# A nanobody against an Acidilobus endonuclease

The starting design is a nanobody whose three CDR loops and adjoining framework rest on a largely helical surface of an Acidilobus endonuclease.

Target: MGVSRFHARLQYIVASYLKEKGYSVDVERCVDGIHHADVYADNGKETVIVEVETGYVPPIFIERAEEYLWARTIVKTIKYACLASEFYIATPSYVKMAVPSILLEPTDSYDEVLNASRLVGLYFGERWAEETLKRVHECRLTGLMLVNISRRGVKVLKGRELEALTTFNV

Starting nanobody: QVQLVESGGGLVQAGGSLRLSCAASGSNLSLYYYGWYRQAPGKQRDFLAVIFPSGSTFYADSVKGRFTISRDNAKNTAYLQMNSLKVEDTAVYYCAAIPLTPNLYRYWGQGTQVTVSS

Predicted complex (target, then binder):
């Protein structure tokens, strides 16, 4: 039981939303023998993984919170995106997210990928820096799910809507 | 502060080999990534290879199989072994030292000229 009550509440709202869309849904499902996806959904044609992001930042990184969350989004995407047809990050609607543009579209710039790999390494270690450098071009973030907790509603942002939220530049 | 000095450049015939060296001085150098880049006249600086503190490597497709990056942490030196050189490899070659810090700047050497003749 590694999730907070708040984290679990976000998972259930997302799970309910996907059930209403016709998916069969598991929470905290082991997807590759090692990692547990917060929400896993399957409708017989497509699979969906959703990872919950509460916006928590360790106090040691509070002065660089946007950079930390930016790097964490990359790590979550590397972990899960290739294990499903679509991959989303779900976050409370009031949390500001910086979406790494390299997760939305492939880049020809080795420097952009290397800079992303370096930031991931700073916060999450060399293993994840190496994974980023080798795999990020294969891994796509499909969108964000903005969760309104009081209304128990989900708004999905994809494509151009998602690009408008890329506020952090490396 | 980190300083980098490249060496080993020069004139070589197509099909030949060269080994570039990048001697680094400064503090905490064992934690740095080292990279090699090149810049031909009128072109942007191109990434070639990077080596992690652990020794893991990554290469640009254009040089994979012909170039090998390595490092000697005891000497604070990175190397680029270049084999099967082609005329289009002619460029100024730059070493970069890439710290694990929040900012994204890199330390650069002055560059060393490599000229491949047919």
């Amino acid at each position: 039981m590694g999730v907070s009550r708040f984290h679990a509440r976000l998972q259930y709202i997302v799970a309910s939303y996907l059930k209403e869309k016709g998916y069969s849904v598991d929470v905290e499902r082991c997807v590759d023998g090692i990692h547990h996806a917060d929400v896993y959904a399957d409708n017989g044609k497509e699979t969906v993984i959703v990872e919950v992001e509460t916006g928590y930042v360790p106090p040691i990184f509070i002065e660089r919170a946007e950079e930390y969350l930016w790097a964490r989004t990359i790590v979550k995407t590397i972990k899960y995106a290739c294990l499903a047809s679509e991959f989303y990050i779900a976050t409370p609607s009031y949390v500001k997210m910086a979406v790494p543009s390299i997760l939305l579209e492939p880049t020809d710039s080795y420097d952009e990928v290397l800079n992303a790999s370096r930031l991931v390494g700073l916060y999450f270690g060399e293993r994840w820096a190496e994974e980023t450098l080798k795999r990020v071009h294969e891994c796509r973030l499909t969108g964000l799910m903005l969760v309104n907790i009081s209304r128990r509603g989900v708004k999905v942002l994809k494509g151009r809507e998602l690009e408008a939220l890329t506020t952090f530049n490396v | 502060q980190v300083q980098l000095v490249e060496s080993g450049g020069g004139l070589v015939q197509a099909g030949g080999s060269l080994r570039l060296s990048c001697a680094a001085s400064g503090s905490n150098l064992s934690l740095y990534y080292y990279g090699w880049y090149r810049q031909a006249p009128g072109k942007q600086r191109d990434f070639l290879a990077v080596i992690f503190p652990s020794g893991s490597t990554f290469y640009a497709d254009s040089v994979k199989g012909r170039f090998t990056i390595s490092r000697d942490n005891a000497k604070n030196t990175a190397y680029l072994q270049m084999n099967s050189l082609k005329v289009e490899d002619t460029a100024v070659y730059y070493c970069a030292a890439i710290p694990l810090t929040p900012n994204l700047y890199r330390y650069w050497g002055q560059g060393t000229q490599v000229t491949v003749s047919s």

All structures and binding effects here are evaluated computationally, not measured. Numbering is sequential along each chain, not by an antibody scheme.

The framework meets target Tyr110 and Asp111, CDR2 lies along target Glu126 to Lys134, and CDR3 gathers around target Arg118. Each step mutates the best design so far, the incumbent. Mutated residues are always the nanobody's, and their contact partners the target's.

## Contacts across the three loops

Step 1 is Ser56Lys+Arg106Glu. In CDR2, Ser56 hydrogen-bonds to Glu130; in CDR3, Arg106 salt-bridges Asp111 and hydrogen-bonds to Asn115. In predicted binding, this is a large setback. No reliable pose emerges, but both mutations plausibly bring like charges together.

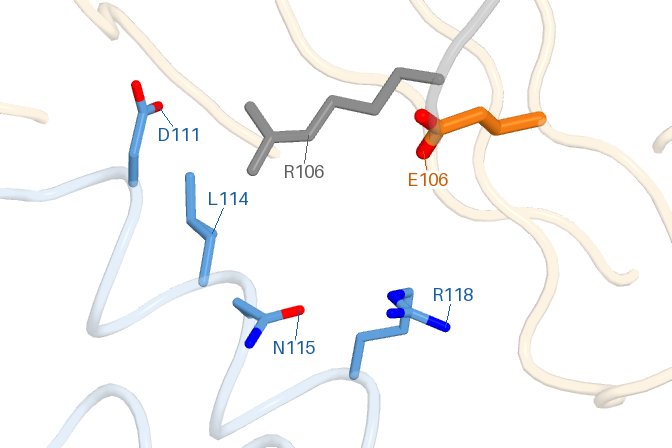
Arg106Glu near target Asp111, Asn115 and Arg118, with the old side chain gray, the new orange and target residues blue. These views use one predicted model apiece and draw its polar contacts as dashes; the discussion ignores those that don't recur across predictions.

Step 2 is Phe58Leu+Leu104Met. Phe58 in CDR2 rests against Tyr110, Leu133 and Lys134, and Leu104 in CDR3 against Asn115, Arg118, Leu119 and Val170. Checked in silico, it looks like a severe downgrade. The pose is uncertain, though either mutation could loosen the packing.

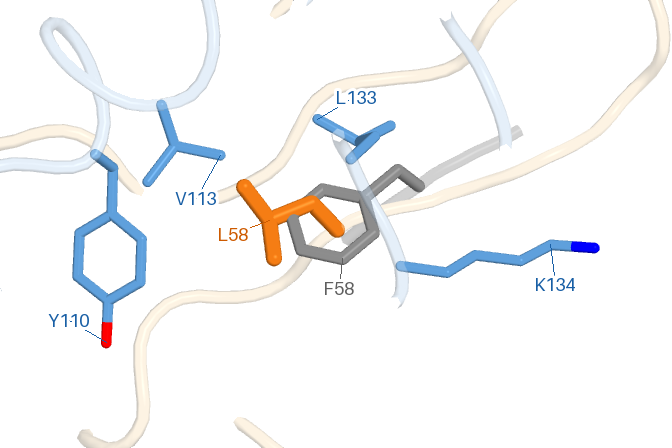
Phe58Leu with target Tyr110, Val113, Leu133 and Lys134.

Step 3, Tyr33His+Pro102Arg, alters a CDR1 contact with Arg118 and a CDR3 contact with Arg64 and Leu122. The computed result is a heavy loss, without a dependable structure. Repulsion from target Arg64 is one possible cause.

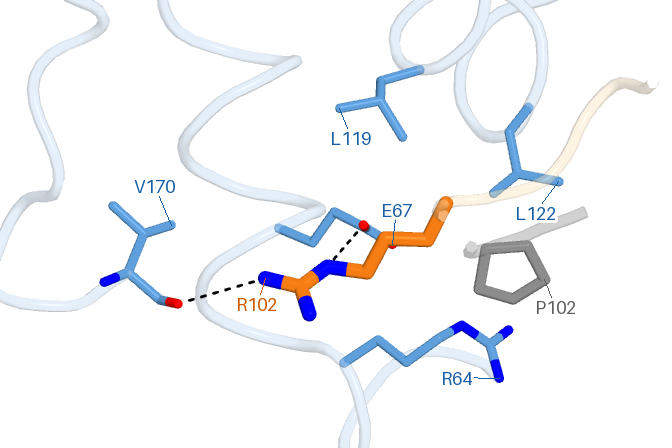
Pro102Arg with target Arg64, Glu67 and Leu122.

Step 4, Tyr33Arg+Phe58Leu, removes the rings lying against target Arg118 and Tyr110, respectively. The variant is predicted to associate far less readily and cannot be placed reliably. Phe58Leu now appears in two losses, but never alone.

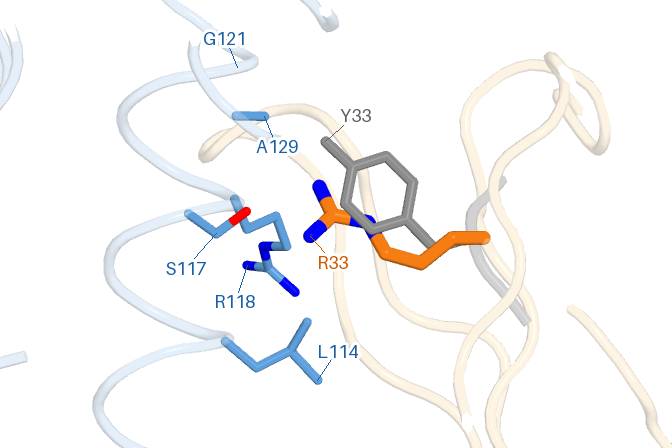
Tyr33Arg, overlaid on the earlier pose, near target Leu114 and Arg118.

Step 5 is Tyr33Ala+Ser54Pro. Tyr33 touches Arg118, while Ser54 in CDR2 bonds to Glu126 through both backbone and side chain. Modelled binding falls far behind the incumbent's. No trustworthy pose shows why, although proline lacks both of serine's hydrogen-bond donors.

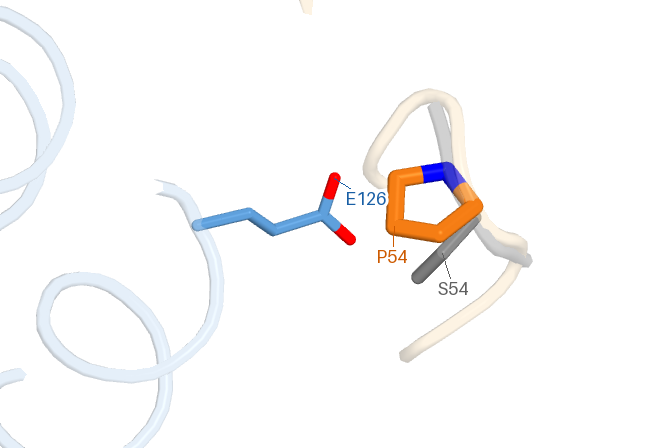
Ser54Pro, overlaid on the earlier pose, beside target Glu126.

## CDR3 around target Arg118, and the CDR2 flank

Step 6 is Leu100Tyr+Pro102Ile+Arg106Met, all in CDR3. Leu100 grazes Arg118 and Leu122, Pro102 meets Arg64 and Leu122, and Arg106 pairs with Asp111. In silico this looks like an upgrade, and it becomes the incumbent.

Ile102 keeps proline's partners, while Tyr100 and Met106 make only glancing contact. The salt bridge disappears, as does the earlier packing of nanobody Tyr33 and Val50, so the contacts do not explain the gain.

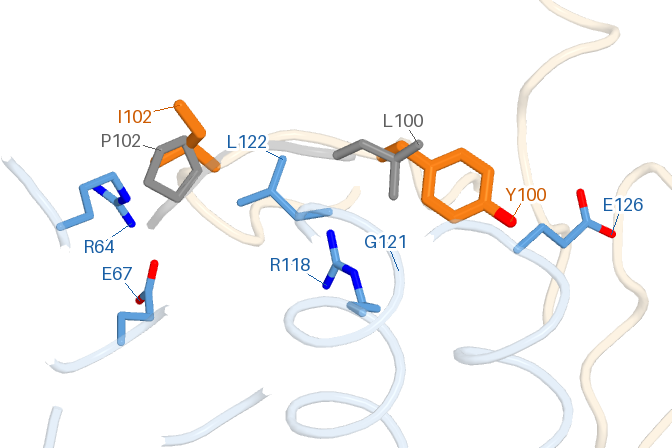
Pro102Ile and Leu100Tyr with target Arg64, Gly121, Leu122 and Glu126.

Step 7, Ser54Phe+Phe58Glu+Leu104Ile, changes residues whose partners include Glu126, Tyr110 and Arg118, respectively. The predicted result is a large loss. With the pose unresolved, a lost hydroxyl and a charge in a hydrophobic patch are only suspects.

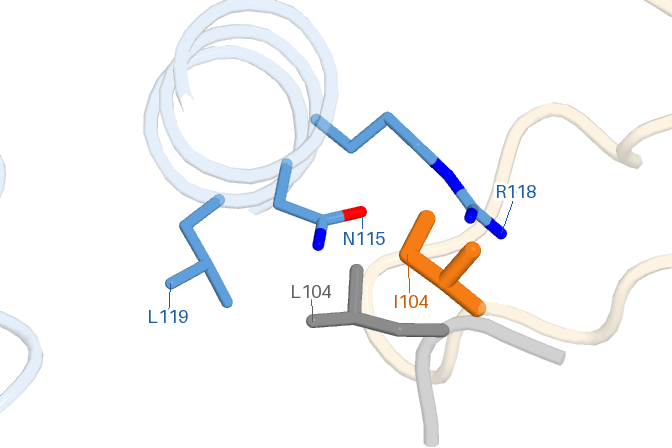
Leu104Ile, overlaid on the earlier pose, near target Asn115, Arg118 and Leu119.

Step 8 is Thr57Gly+Leu104Arg. Thr57 in CDR2 brushes Lys134; Leu104 lies against Arg118 and Leu119, with a backbone hydrogen bond to the former. The variant is expected to associate less readily. Gly57 has no lasting contact, Arg104 only skims Arg118, and nanobody Tyr105 loses its bond there, perhaps through repulsion between the arginines.

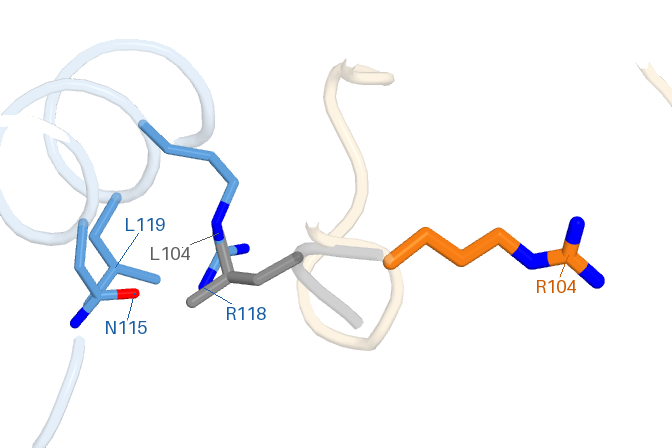
Leu104Arg with target Asn115, Arg118 and Leu119.

Step 9, Pro53Arg+Leu104Trp, replaces that same leucine and a CDR2 proline grazing Glu126. For predicted binding, it is a major setback. Arg53 gains a backbone bond to Glu126, but Trp104 finds no stable partner and contacts shift elsewhere. Tryptophan may be too bulky here.

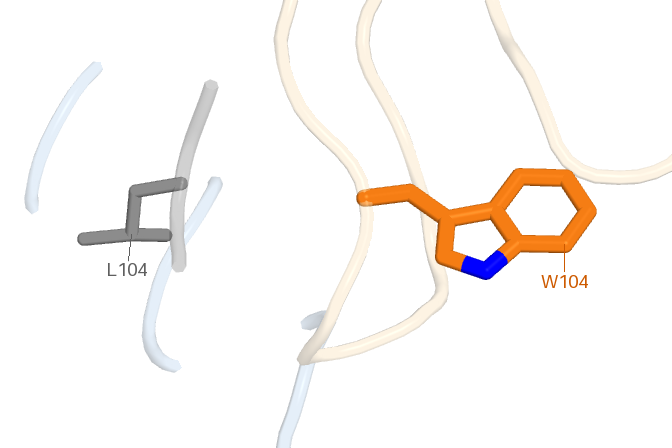
Leu104Trp, with the old binder overlaid on the new pose and no target residue close enough to draw.

Step 10 is Ser54Ala+Ile98Leu+Tyr105Glu. Ser54 bonds to Glu126; in CDR3, Ile98 touches Arg118 and Tyr105 makes a backbone bond to it. Computationally, this looks like a steep downgrade. The backbone bonds survive and Leu98 adds contact with Leu114. The missing serine hydroxyl may matter, but its effect is not isolated.

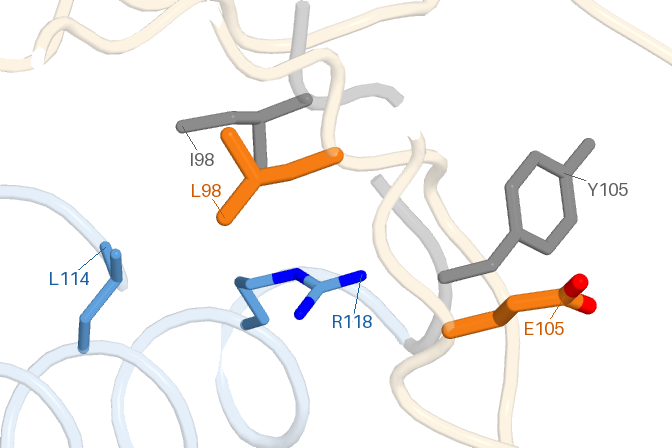
Ile98Leu and Tyr105Glu with target Leu114 and Arg118.

Step 11 is Thr101Asp+Asn103Ser, in CDR3. Thr101 scarcely reaches Arg118, and Asn103 has no consistent partner. The computed result is a gain, and both mutations carry forward.

Asp101 salt-bridges Arg64, touches Leu122 and makes a backbone bond to Arg118, while Ser103 brushes Arg64. The charge pair is an appealing explanation, although neighbouring loop residues also repack.

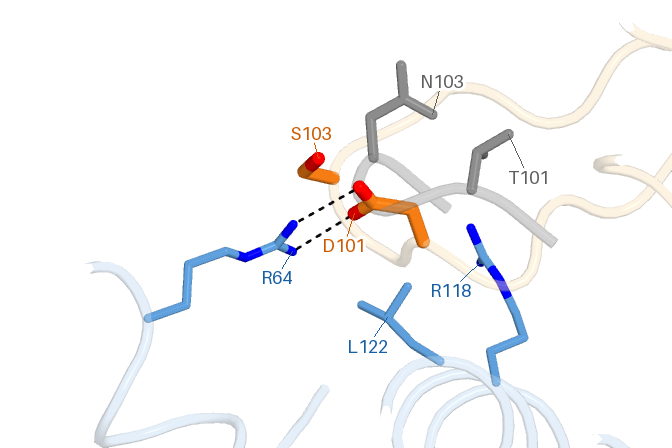
Thr101Asp and Asn103Ser with target Arg64, Arg118 and Leu122.

## Packing along the target's helices

Step 12 is Tyr33Leu+Met106Tyr. In the incumbent, Tyr33 rests on Leu114 and Met106 grazes Arg118. Predicted binding improves, making this the new incumbent.

Tyr106 packs against Arg118, while Leu33 only skims Leu114. Nanobody Tyr37 regains a hydrogen bond to Asp111, and Val50 its contact with Leu114. An aromatic ring suits arginine's flat, charged end, which may contribute.

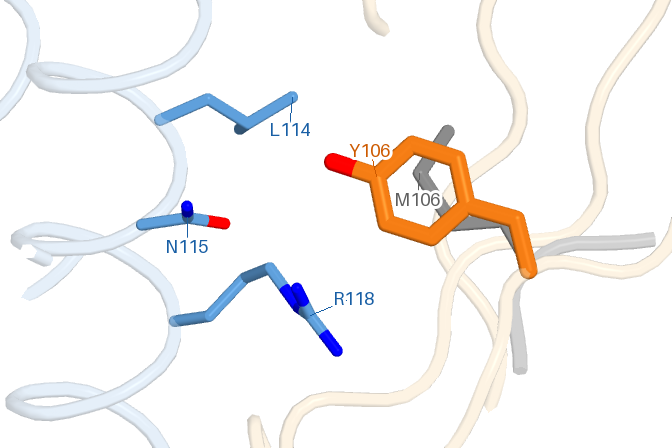
Met106Tyr with target Leu114, Asn115 and Arg118.

Step 13 is Phe58Tyr+Tyr100Leu. Phe58 contacts Tyr110 and Leu133; Tyr100 now covers Arg118, Gly121 and Leu122. In silico, it looks like a downgrade. Tyr58 adds contact with Val113, but nanobody positions 100 and 106 both stop packing against Arg118, a plausible cost.

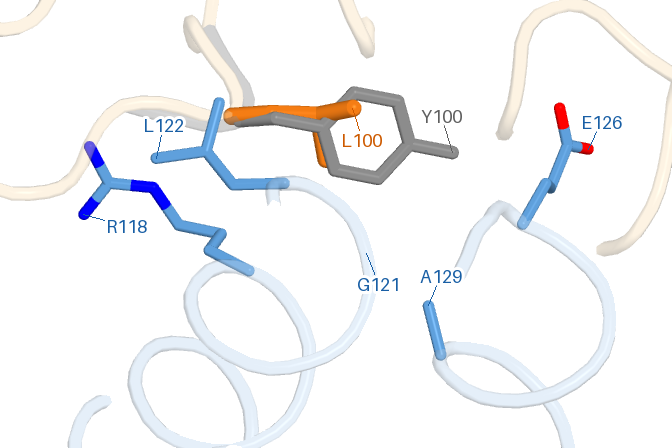
Tyr100Leu with target Arg118, Gly121 and Leu122.

Step 14 is Phe52Tyr+Asp101Glu. Phe52 in CDR2 nestles among Glu126, Ala129, Glu130 and Leu133, while Asp101 pairs with Arg64. The predicted result is a large loss.

Tyr52 bonds to Ser117 but leaves Glu130; Glu101 keeps the salt bridge but leaves Leu122. Nanobody Leu104 also loses its bond to Arg118. Even conservative enlargements can apparently upset the fit.

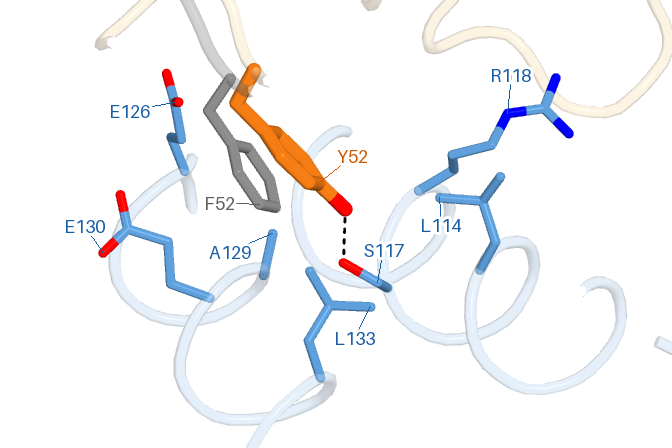
Phe52Tyr with target Ser117, Glu126, Ala129, Glu130 and Leu133.

Step 15, Leu33Ile+Pro53Arg, changes residues lightly touching Leu114 and Glu126, respectively. The variant is predicted to associate about as readily as the incumbent, which stays. Arg53 makes a backbone bond to Glu126, and nanobody Ser54 replaces Ser56 in bonding to Glu130. This tolerance of Arg53 points toward tryptophan as the problem in step 9, albeit in a different background.

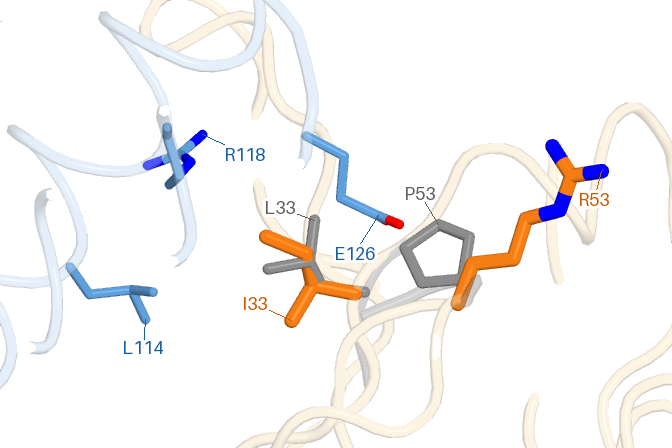
Pro53Arg and Leu33Ile with target Leu114, Arg118 and Glu126.

Step 16 is Asp101Gly+Ile102Gly. Asp101 pairs with Arg64 but sits near acidic Glu67; Ile102 lies against Arg118 and Leu119. Modelled binding shows neither gain nor loss, and the incumbent stays.

Gly101 makes backbone bonds to Arg118, while Gly102 touches the target only lightly. Those bonds and relief from repulsion may offset the lost side chains, so the salt bridge appears dispensable.

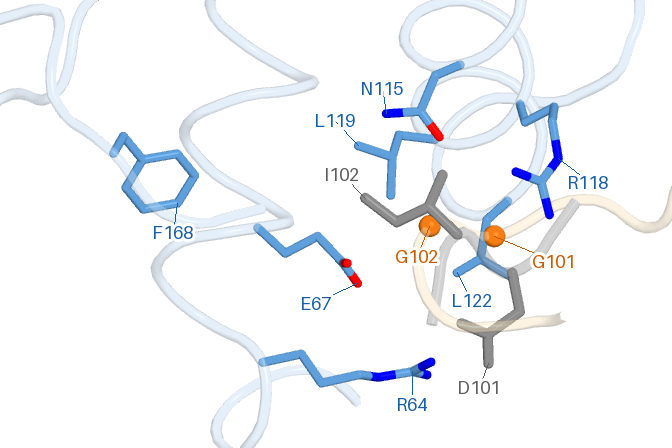
Asp101Gly and Ile102Gly with target Arg64, Glu67, Arg118 and Leu119.

Step 17, Phe52Leu+Asp101Gly+Tyr106Gln, removes the rings against target Ala129 and Arg118, along with the charge facing target Arg64. Checked computationally, it looks like a severe downgrade. Leu52 no longer packs against Ala129, Gly101 merely brushes Leu122, and Gln106 has no persistent contact. Since Gly101 is tolerated in step 16, the lost rings are the likelier cause.

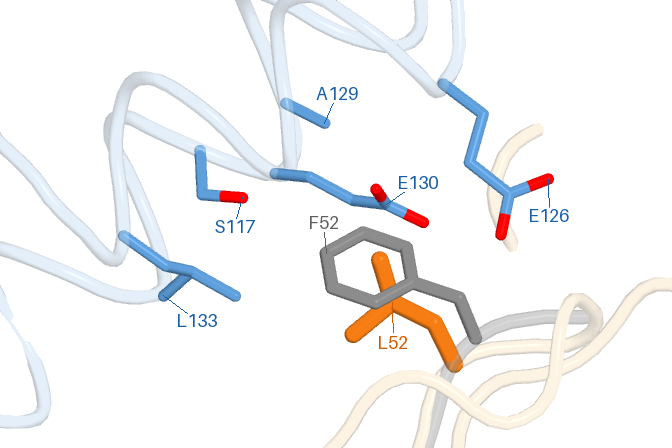
Phe52Leu with target Glu126, Ala129, Glu130 and Leu133.

## The whole interface

The best design comes from step 12 and is predicted to bind far better than the start. It carries Tyr33Leu+Leu100Tyr+Thr101Asp+Pro102Ile+Asn103Ser+Arg106Tyr.

Final nanobody: QVQLVESGGGLVQAGGSLRLSCAASGSNLSLYLYGWYRQAPGKQRDFLAVIFPSGSTFYADSVKGRFTISRDNAKNTAYLQMNSLKVEDTAVYYCAAIPYDISLYYYWGQGTQVTVSS

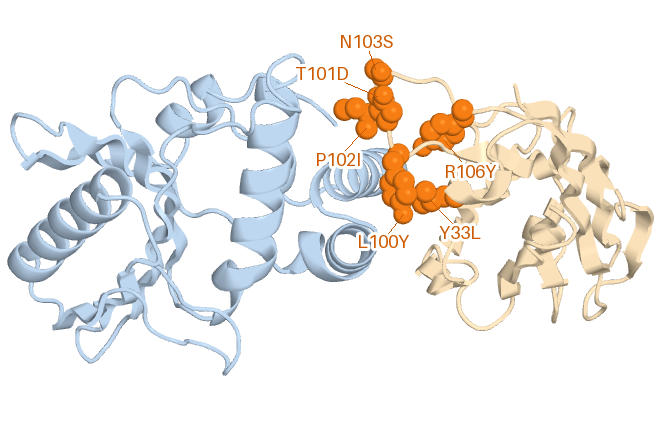
The final complex, with the target pale blue, the nanobody pale orange and side chains that differ from the start as orange spheres.

Because mutations come in groups, preferences at single positions remain inferences. The predictions favor a CDR3 that surrounds target Arg118 with aromatic Tyr100 and Tyr106, aliphatic Ile98, and backbone hydrogen bonds from positions 99, 101 and 104. Positions 101 and 102 tolerate glycine together.

In CDR2, they favor phenylalanines at 52 and 58 around target Leu133, and small hydrogen-bonding serines at 54 and 56 facing target Glu126 and Glu130. Nanobody Val50 covers target Leu114. In the unmutated framework, Phe47, Ala60 and Asp61 hold target Tyr110, and Tyr37 bonds to target Asp111.

The predictions argue against removing the nanobody's rings at 52, 58, 100 or 106, replacing those two serines, or exchanging Leu104 for something bulky or positively charged.